Fitting a helical minibinder to RecX

A protein surface that mixes charged and hydrophobic side chains poses a chemical problem: a binder must cover the oily groups without stranding nearby charges away from water. The target here, the regulatory protein RecX from Bacteroidota, presented such a surface to a 70-residue minibinder. All structures and binding effects below were computed, and none was measured.

Target sequence: MDQHAQTYETALHKAASYCSLAERCISELKEKLNKWKVDESDQHKIIDYLIQEKYIDEKRFATAYAKDKFRYNKWGKIKISYQLNLKQINKDIIEHALKAIDDDEYNALILRLAKDKLKKIAFKSEHEKKGKLARFLSGKGFENEMIYKVLEELDFRNN

Starting binder: SERQRRLKAEAERLYREAKRLAGEADEAIRAMLVAQYRAAMDDDDDLEETVAQLKDVIERLRFERRKARQ

Modelled complex:
Amino acid sequence: MDQHAQTYETALHKAASYCSLAERCISELKEKLNKWKVDESDQHKIIDYLIQEKYIDEKRFATAYAKDKFRYNKWGKIKISYQLNLKQINKDIIEHALKAIDDDEYNALILRLAKDKLKKIAFKSEHEKKGKLARFLSGKGFENEMIYKVLEELDFRNN
Amino acid sequence: SERQRRLKAEAERLYREAKRLAGEADEAIRAMLVAQYRAAMDDDDDLEETVAQLKDVIERLRFERRKARQ
């Protein structure tokens, strides 16, 4: 076995192992192959093989990513979408992944985060309270329409 | 506190670097960076998370710029 064939098989094995440990996207695999100094031709072959054998599936990755970030990191859809875009996931796949988040659970999370944050906010007025809550929820990546619905509900309940 | 001041200074430095790397063409990235930064400046609770997330964004933007230069 020549040196190149042994190097390729080693890289393929490492890449398959990497993909077996967790859902991976193509850009993450490319970063690993670059770190392992795999040449571009071998990278293409490895990526194509792993896609064909379903070690990598960008829809599967994006769906798992969206659910995980929503559930455990408490991110809104804007932030999830932005992070998937940084991972070079195409727009149609991102839209599909975001639909996997249950609407009722999504609305409940926004309200829960707002209520919990309200307990910790130092503010001088109702206007300042609303502003800080809105910026906090926006920073978590929630849509403005949803944020203002929650702010309106909380103001009613505080009366 | 001295730790909170250091974290705020670091967050500001990282935020400016992320904006520079994102440039005008990455408007969605810039909008999310602005939202994260403004939220962190309102409340010190999230400074460590904000710094960590800005470092991650910068790392990814630097990787993309190296690829574009190759």

Each mutant was compared with the parent sequence, the best binder up to that point. Mutations always refer to the binder.

The first mutant, Met32Phe, was predicted to diminish binding. It replaced a flexible side chain in helix 2 with a rigid ring. Neither the starting binder nor the mutant could be placed reliably on the target, so contacts could not explain the loss.

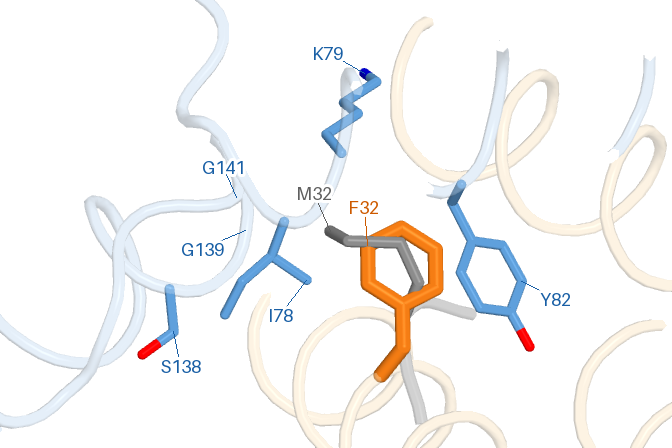
Met32Phe near target Ile78, Lys79 and Tyr82, with the old side chain gray, the new one orange and target residues blue. Each close-up shows one of several predicted models, with close polar atoms joined by dashes; the text follows the consensus of the predictions, so the two can differ.

With Met32Lys + Gln36Asn + Leu61Phe + Phe63Ile, predicted affinity decreased. Helix 2 gained a charge and a shorter amide, while helix 3 had its hydrophobic side chains reshaped. The binding mode remained uncertain, and the starting binder stayed the parent sequence.

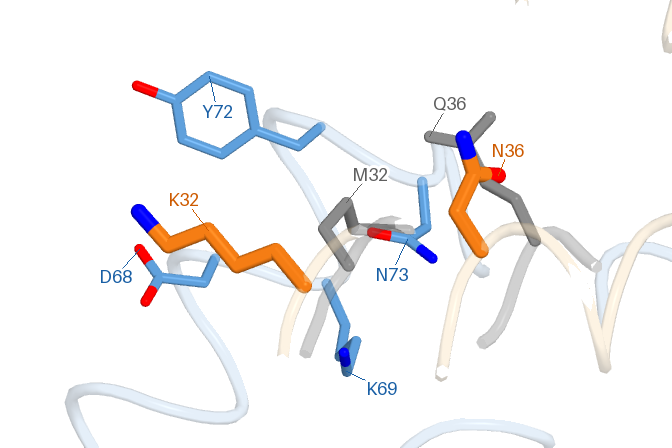
Met32Lys and Gln36Asn near target Asp68, Lys69, Tyr72 and Asn73, with the old binder laid onto the new pose.

Glu64Lys was predicted to boost binding greatly and became the parent sequence. The binder now had a credible placement, although the new lysine in helix 3 only grazed target Asn85 and Gln88. Such light contact hardly explained the gain. Reversing the charge may have improved the local electrostatics or favored this arrangement of the helices.

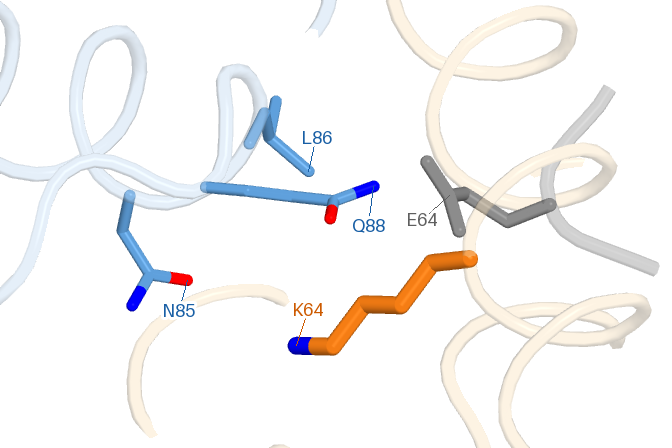
Glu64Lys beside target Asn85, Leu86 and Gln88.

Asp45Glu left predicted affinity essentially unchanged and was not kept. The aspartate in helix 3 had no lasting partner, whereas glutamate, one methylene longer, formed a salt bridge with target Lys117. However, binder Asp43 lost its own bridge to that lysine, binder Gln36 lost its hydrogen bond to target Tyr82, and binder Asp42 no longer rested against target Arg135. The gain and losses apparently cancelled.

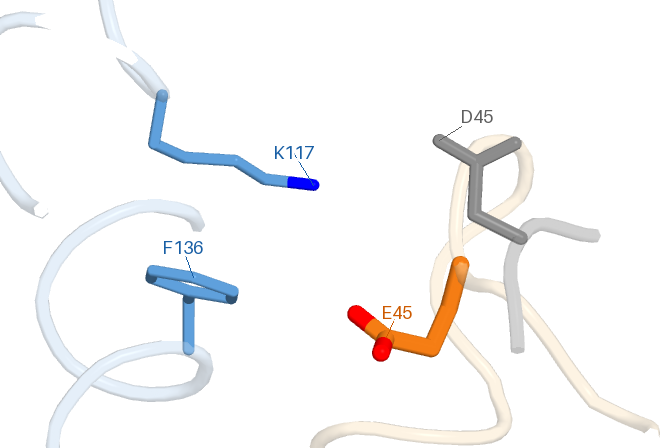
Asp45Glu with target Lys117 and Phe136.

For Gln36His + Arg38Gln + Glu59Asp + Arg60Lys, predicted affinity fell sharply. In the parent sequence, Gln36 hydrogen-bonded to target Lys79 and Tyr82, while binder Arg60 paired with target Glu31 and lay against target Leu86. The mutant had no dependable placement. Disturbing either set of contacts could have been responsible.

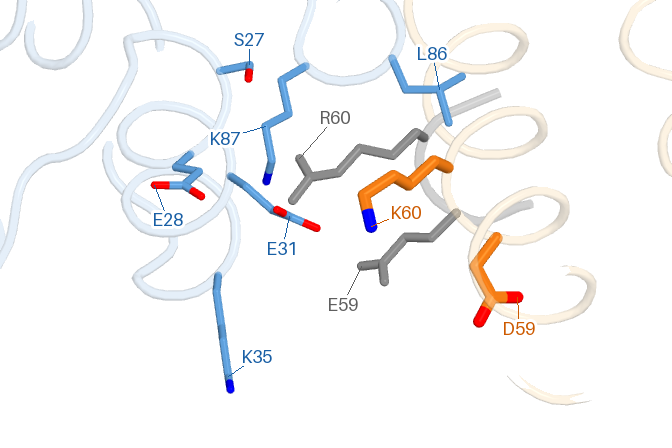
Arg60Lys and Glu59Asp near target Glu28, Glu31, Leu86 and Lys87.

With Asp26Asn + Gln36Glu + Asp46Leu + Glu59Arg, predicted affinity rose sharply, and all four mutations entered the parent sequence. Binder Glu36 turned the hydrogen bond with target Lys79 into a salt bridge, kept the bond to target Tyr82 and packed against that residue. Binder Arg59 paired with target Glu31, where the former glutamate had found no partner. The new Leu46 only brushed target Phe136, and loop position 26 stayed out of contact. The complementary charges were the likeliest contributors, although neither was tested alone.

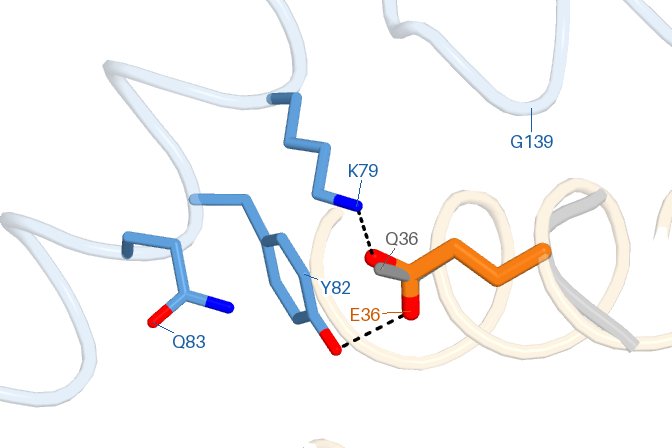
Gln36Glu among target Lys79, Tyr82, Gln83 and Gly139.

Ile29Val made no appreciable difference to predicted affinity. Both side chains rested on target Tyr82 from helix 2, suggesting that the extra carbon of isoleucine was dispensable. The parent sequence retained Ile29.

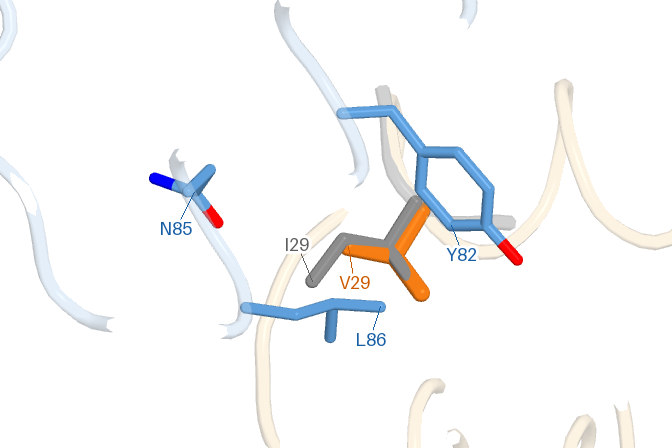
Ile29Val beside target Tyr82, Asn85 and Leu86.

Glu36Asp + Arg38Leu + Arg60Leu + Gln70Phe was predicted to diminish binding. The shorter Asp36 still paired with target Lys79 but lost both the hydrogen bond and the packing with target Tyr82. The leucines preserved contact with target Arg135 and Leu86, though not Lys87, and the terminal phenylalanine found no partner. Reach may therefore have mattered as well as charge at binder position 36.

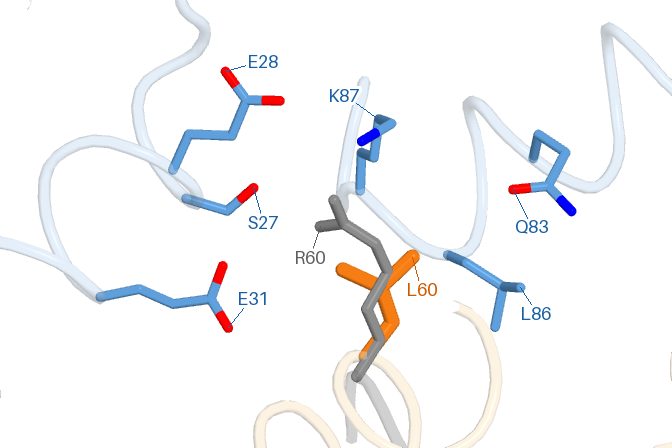
Arg60Leu near target Glu31, Leu86 and Lys87.

On its own, Val57Phe produced a large decrease in predicted affinity. Valine in helix 3 had sat against target Leu86. The ring touched both Leu86 and Tyr82 of the target, but binder Leu61 lost its hold on Leu86. The larger side chain probably crowded a patch that was already well filled, so reaching more of the target did not help.

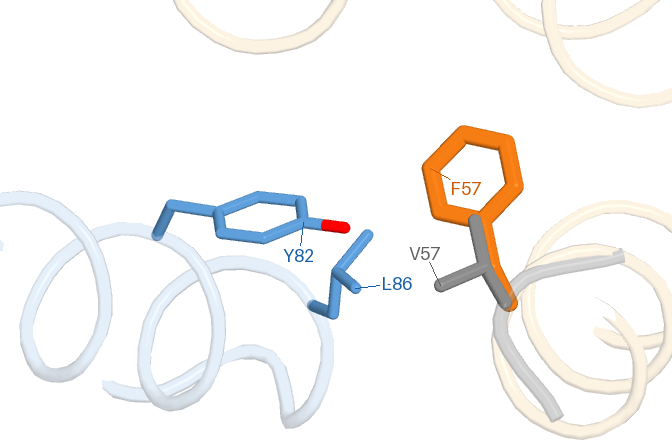
Val57Phe with target Tyr82 and Leu86.

Val57Ile + Arg59Val + Arg60Lys + Leu61Trp was predicted to diminish binding severely. The isoleucine and tryptophan kept contact with target Leu86 and also reached target Tyr82, the latter by a hydrogen bond. Yet Val59 gave up the salt bridge to target Glu31, binder Phe63 left target Lys30 and Glu31, and binder Asp42 lost its packing against target Arg135. Added bulk and the missing charge were both plausible causes.

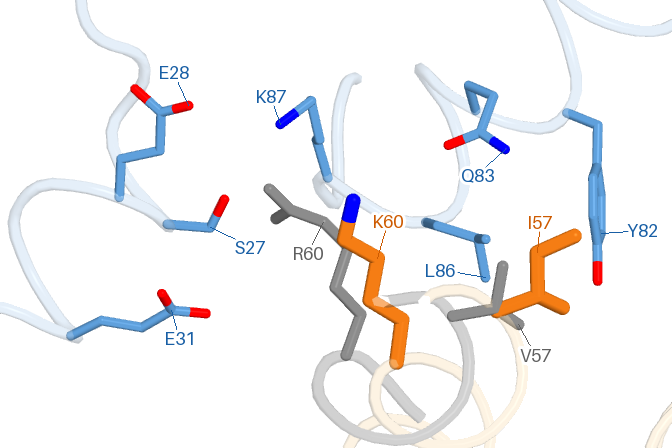
Arg60Lys and Val57Ile near target Glu31, Tyr82, Leu86 and Lys87.

For Leu33Val + Arg60Ala + Phe63Tyr + Lys64Tyr, predicted affinity fell. Val33 lost a faint contact with target Tyr82, and Ala60 reached target Leu86 but no longer Lys87. Binder Tyr63 traded packing against target Lys30 and Glu31 for a hydrogen bond to target Asn34, while Tyr64 settled against target Gln88. The new interactions apparently did not repay what was lost.

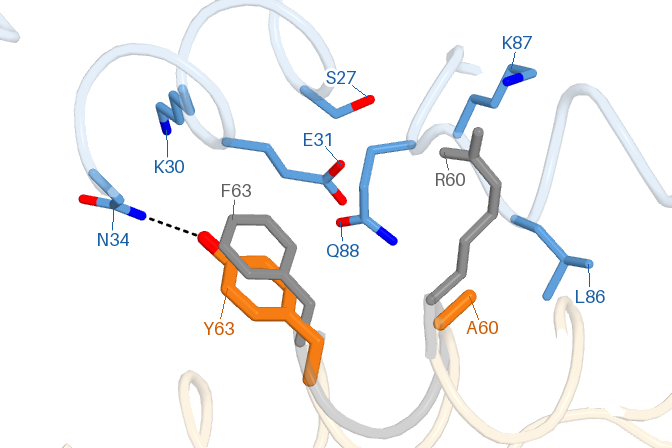
Arg60Ala and Phe63Tyr with target Lys30, Glu31, Asn34 and Leu86.

Ile29Val + Ala35Leu + Leu46Met + Phe63Tyr decreased predicted affinity. Val29 and Leu35 maintained contact with target Tyr82 and Ser138, respectively, and Met46 lay against target Phe136. Binder Tyr63 repeated its trade of packing for a hydrogen bond, hinting that phenylalanine suited this spot better. Binder Met32 also lost target Ile78, and binder Arg38 lost target Arg135, so the tyrosine could not be singled out.

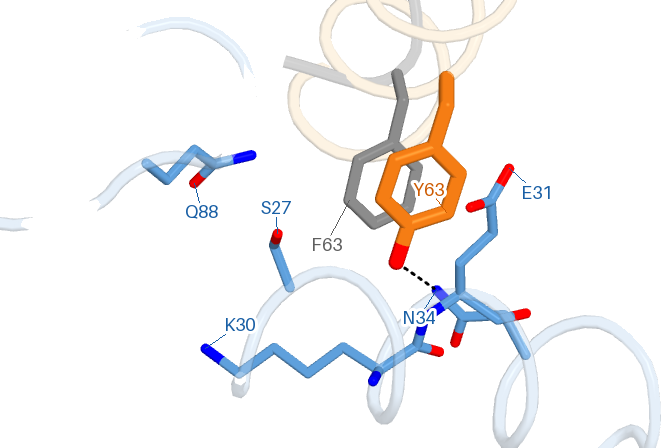
Phe63Tyr beside target Lys30, Glu31 and Asn34.

With Ala35Phe + Glu36Tyr + Ala39Leu + Lys64Ala, predicted affinity fell steeply, and the binder could no longer be positioned with confidence. Its small alanines in helix 2 had faced target Ser138 and Gly139, where larger groups may not have fitted. The mutant also removed the acid that paired with target Lys79 and the lysine that had first brought a credible placement.

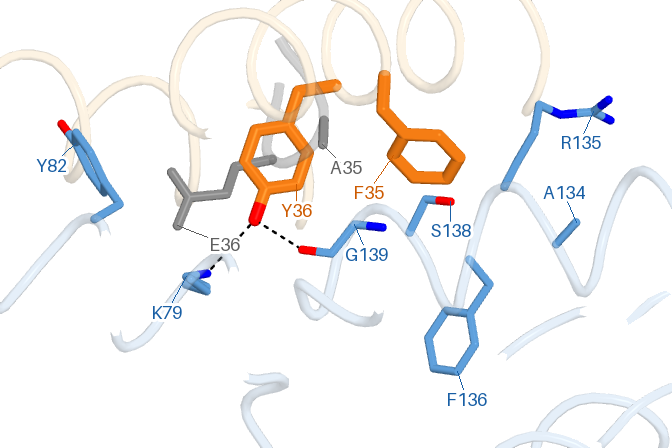
Ala35Phe and Glu36Tyr near target Lys79, Tyr82, Ser138 and Gly139.

Lys19Met + Glu27Pro + Lys64Arg + Lys67Gln increased predicted affinity and became the parent sequence. Where Lys64 had only skimmed target Gln88, arginine hydrogen-bonded to the side chain and backbone of target Asn85, as its broad guanidinium group allows. Binder position 67, previously unengaged, gained a hydrogen bond to target Gln88. These bonds offered the simplest explanation, although Met19 and Pro27, which made no lasting target contact, could have influenced the fold.

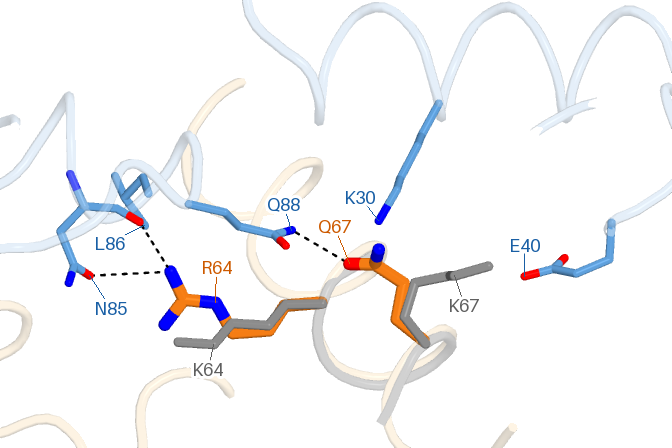
Lys64Arg and Lys67Gln with target Asn85, Leu86 and Gln88.

Met32Gly + Ala35Val + Arg38Met + Gln70Asn was predicted to diminish binding greatly. Methionine had nestled among target Ile78, Lys79, Tyr82, Gly139 and Gly141, whereas glycine barely reached Tyr82. Val35 still met target Ser138, but Met38 lost target Arg135, and Asn70 lost a marginal contact with target Glu40. Emptying the methionine's pocket probably mattered, and glycine also tends to destabilize helices.

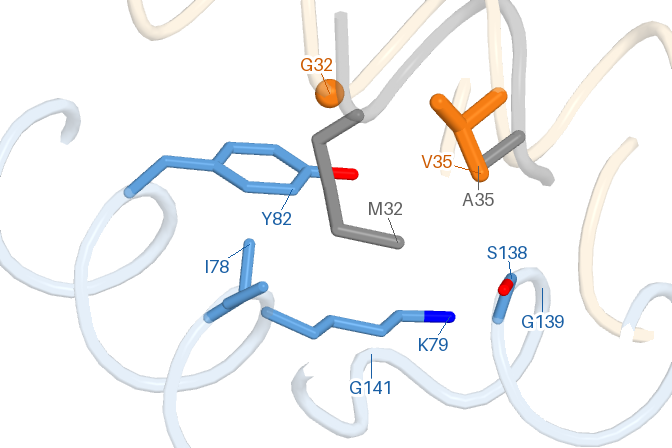
Met32Gly and Ala35Val near target Ile78, Tyr82, Ser138 and Gly139.

With Met32Lys alone, predicted affinity decreased sharply. Lysine kept contact with target Ile78 and Tyr82 but lost Lys79, Gly139 and Gly141, and new polar contacts elsewhere did not compensate. Since lysine is also long and flexible, the likely problem was its charge, costly to bury and close to target Lys79.

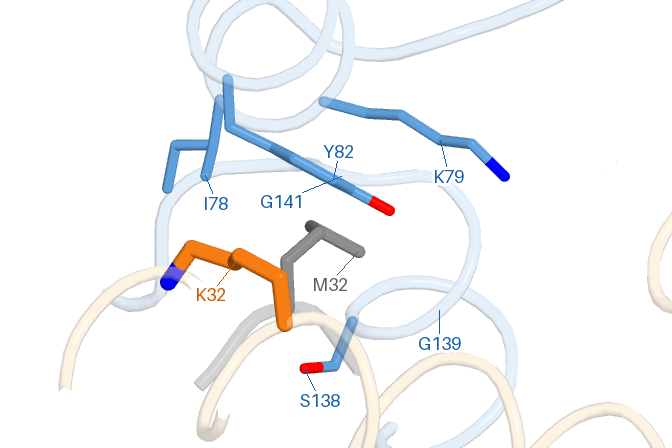
Met32Lys among target Ile78, Lys79, Tyr82, Gly139 and Gly141.

Leu33Val + Glu36Gly + Leu46Thr + Gln53Leu brought a large fall in predicted affinity. Gly36 surrendered the interactions with target Lys79 and Tyr82, while Leu53 replaced a hydrogen bond to that lysine with packing against it and target Trp75. Thr46 rested on target Phe136, but binder Met32 lost part of its pocket. Depriving target Lys79 of these polar partners plausibly contributed.

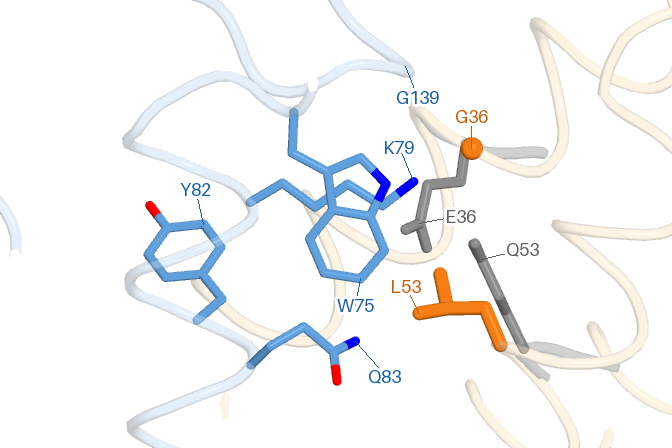
Glu36Gly and Gln53Leu with target Trp75, Lys79 and Tyr82.

The best design overall carried Lys19Met + Asp26Asn + Glu27Pro + Gln36Glu + Asp46Leu + Glu59Arg + Glu64Arg + Lys67Gln. It had a confidently modelled interface and far higher predicted affinity than the start.

Final binder: SERQRRLKAEAERLYREAMRLAGEANPAIRAMLVAEYRAAMDDDDLLEETVAQLKDVIRRLRFRRRQARQ

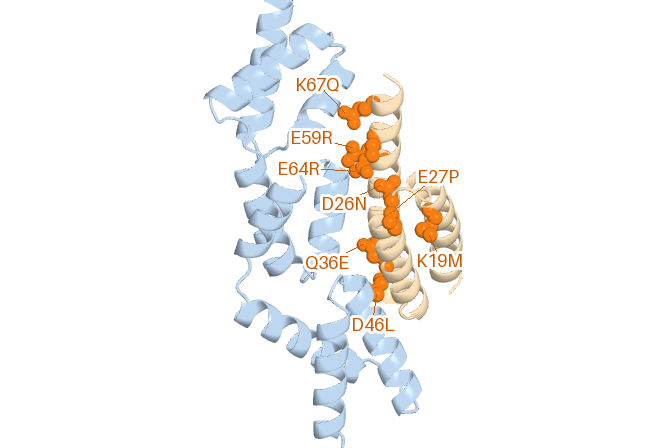
The final complex, with the target pale blue, the binder pale orange and side chains that differ from the start as orange spheres.

On binder helix 2, the predictions favored an uncharged, flexible methionine at position 32 for the pocket around target Ile78 and Tyr82, and a glutamate at 36, long enough to engage both target Lys79 and Tyr82. Position 29 accepted isoleucine or valine. Alanines remained at 35 and 39, while binder Asp42 and Asp43 paired with target Arg135 and Lys117.

On helix 3, they favored the modestly sized Val57 and Leu61 against target Leu86. The best design also offered Gln53 to target Lys79, Arg59 and Arg60 to target Glu31 and Glu28, Phe63 to target Lys30 and Glu31, and the hydrogen-bonding Arg64 and Gln67 to target Asn85 and Gln88. Single mutations argued against lysine at binder position 32, phenylalanine at 32 or 57, and glutamate at 64. Combined mutants suggested, less firmly, avoiding shorter side chains at 36, bulk at 35 and tyrosine at 63.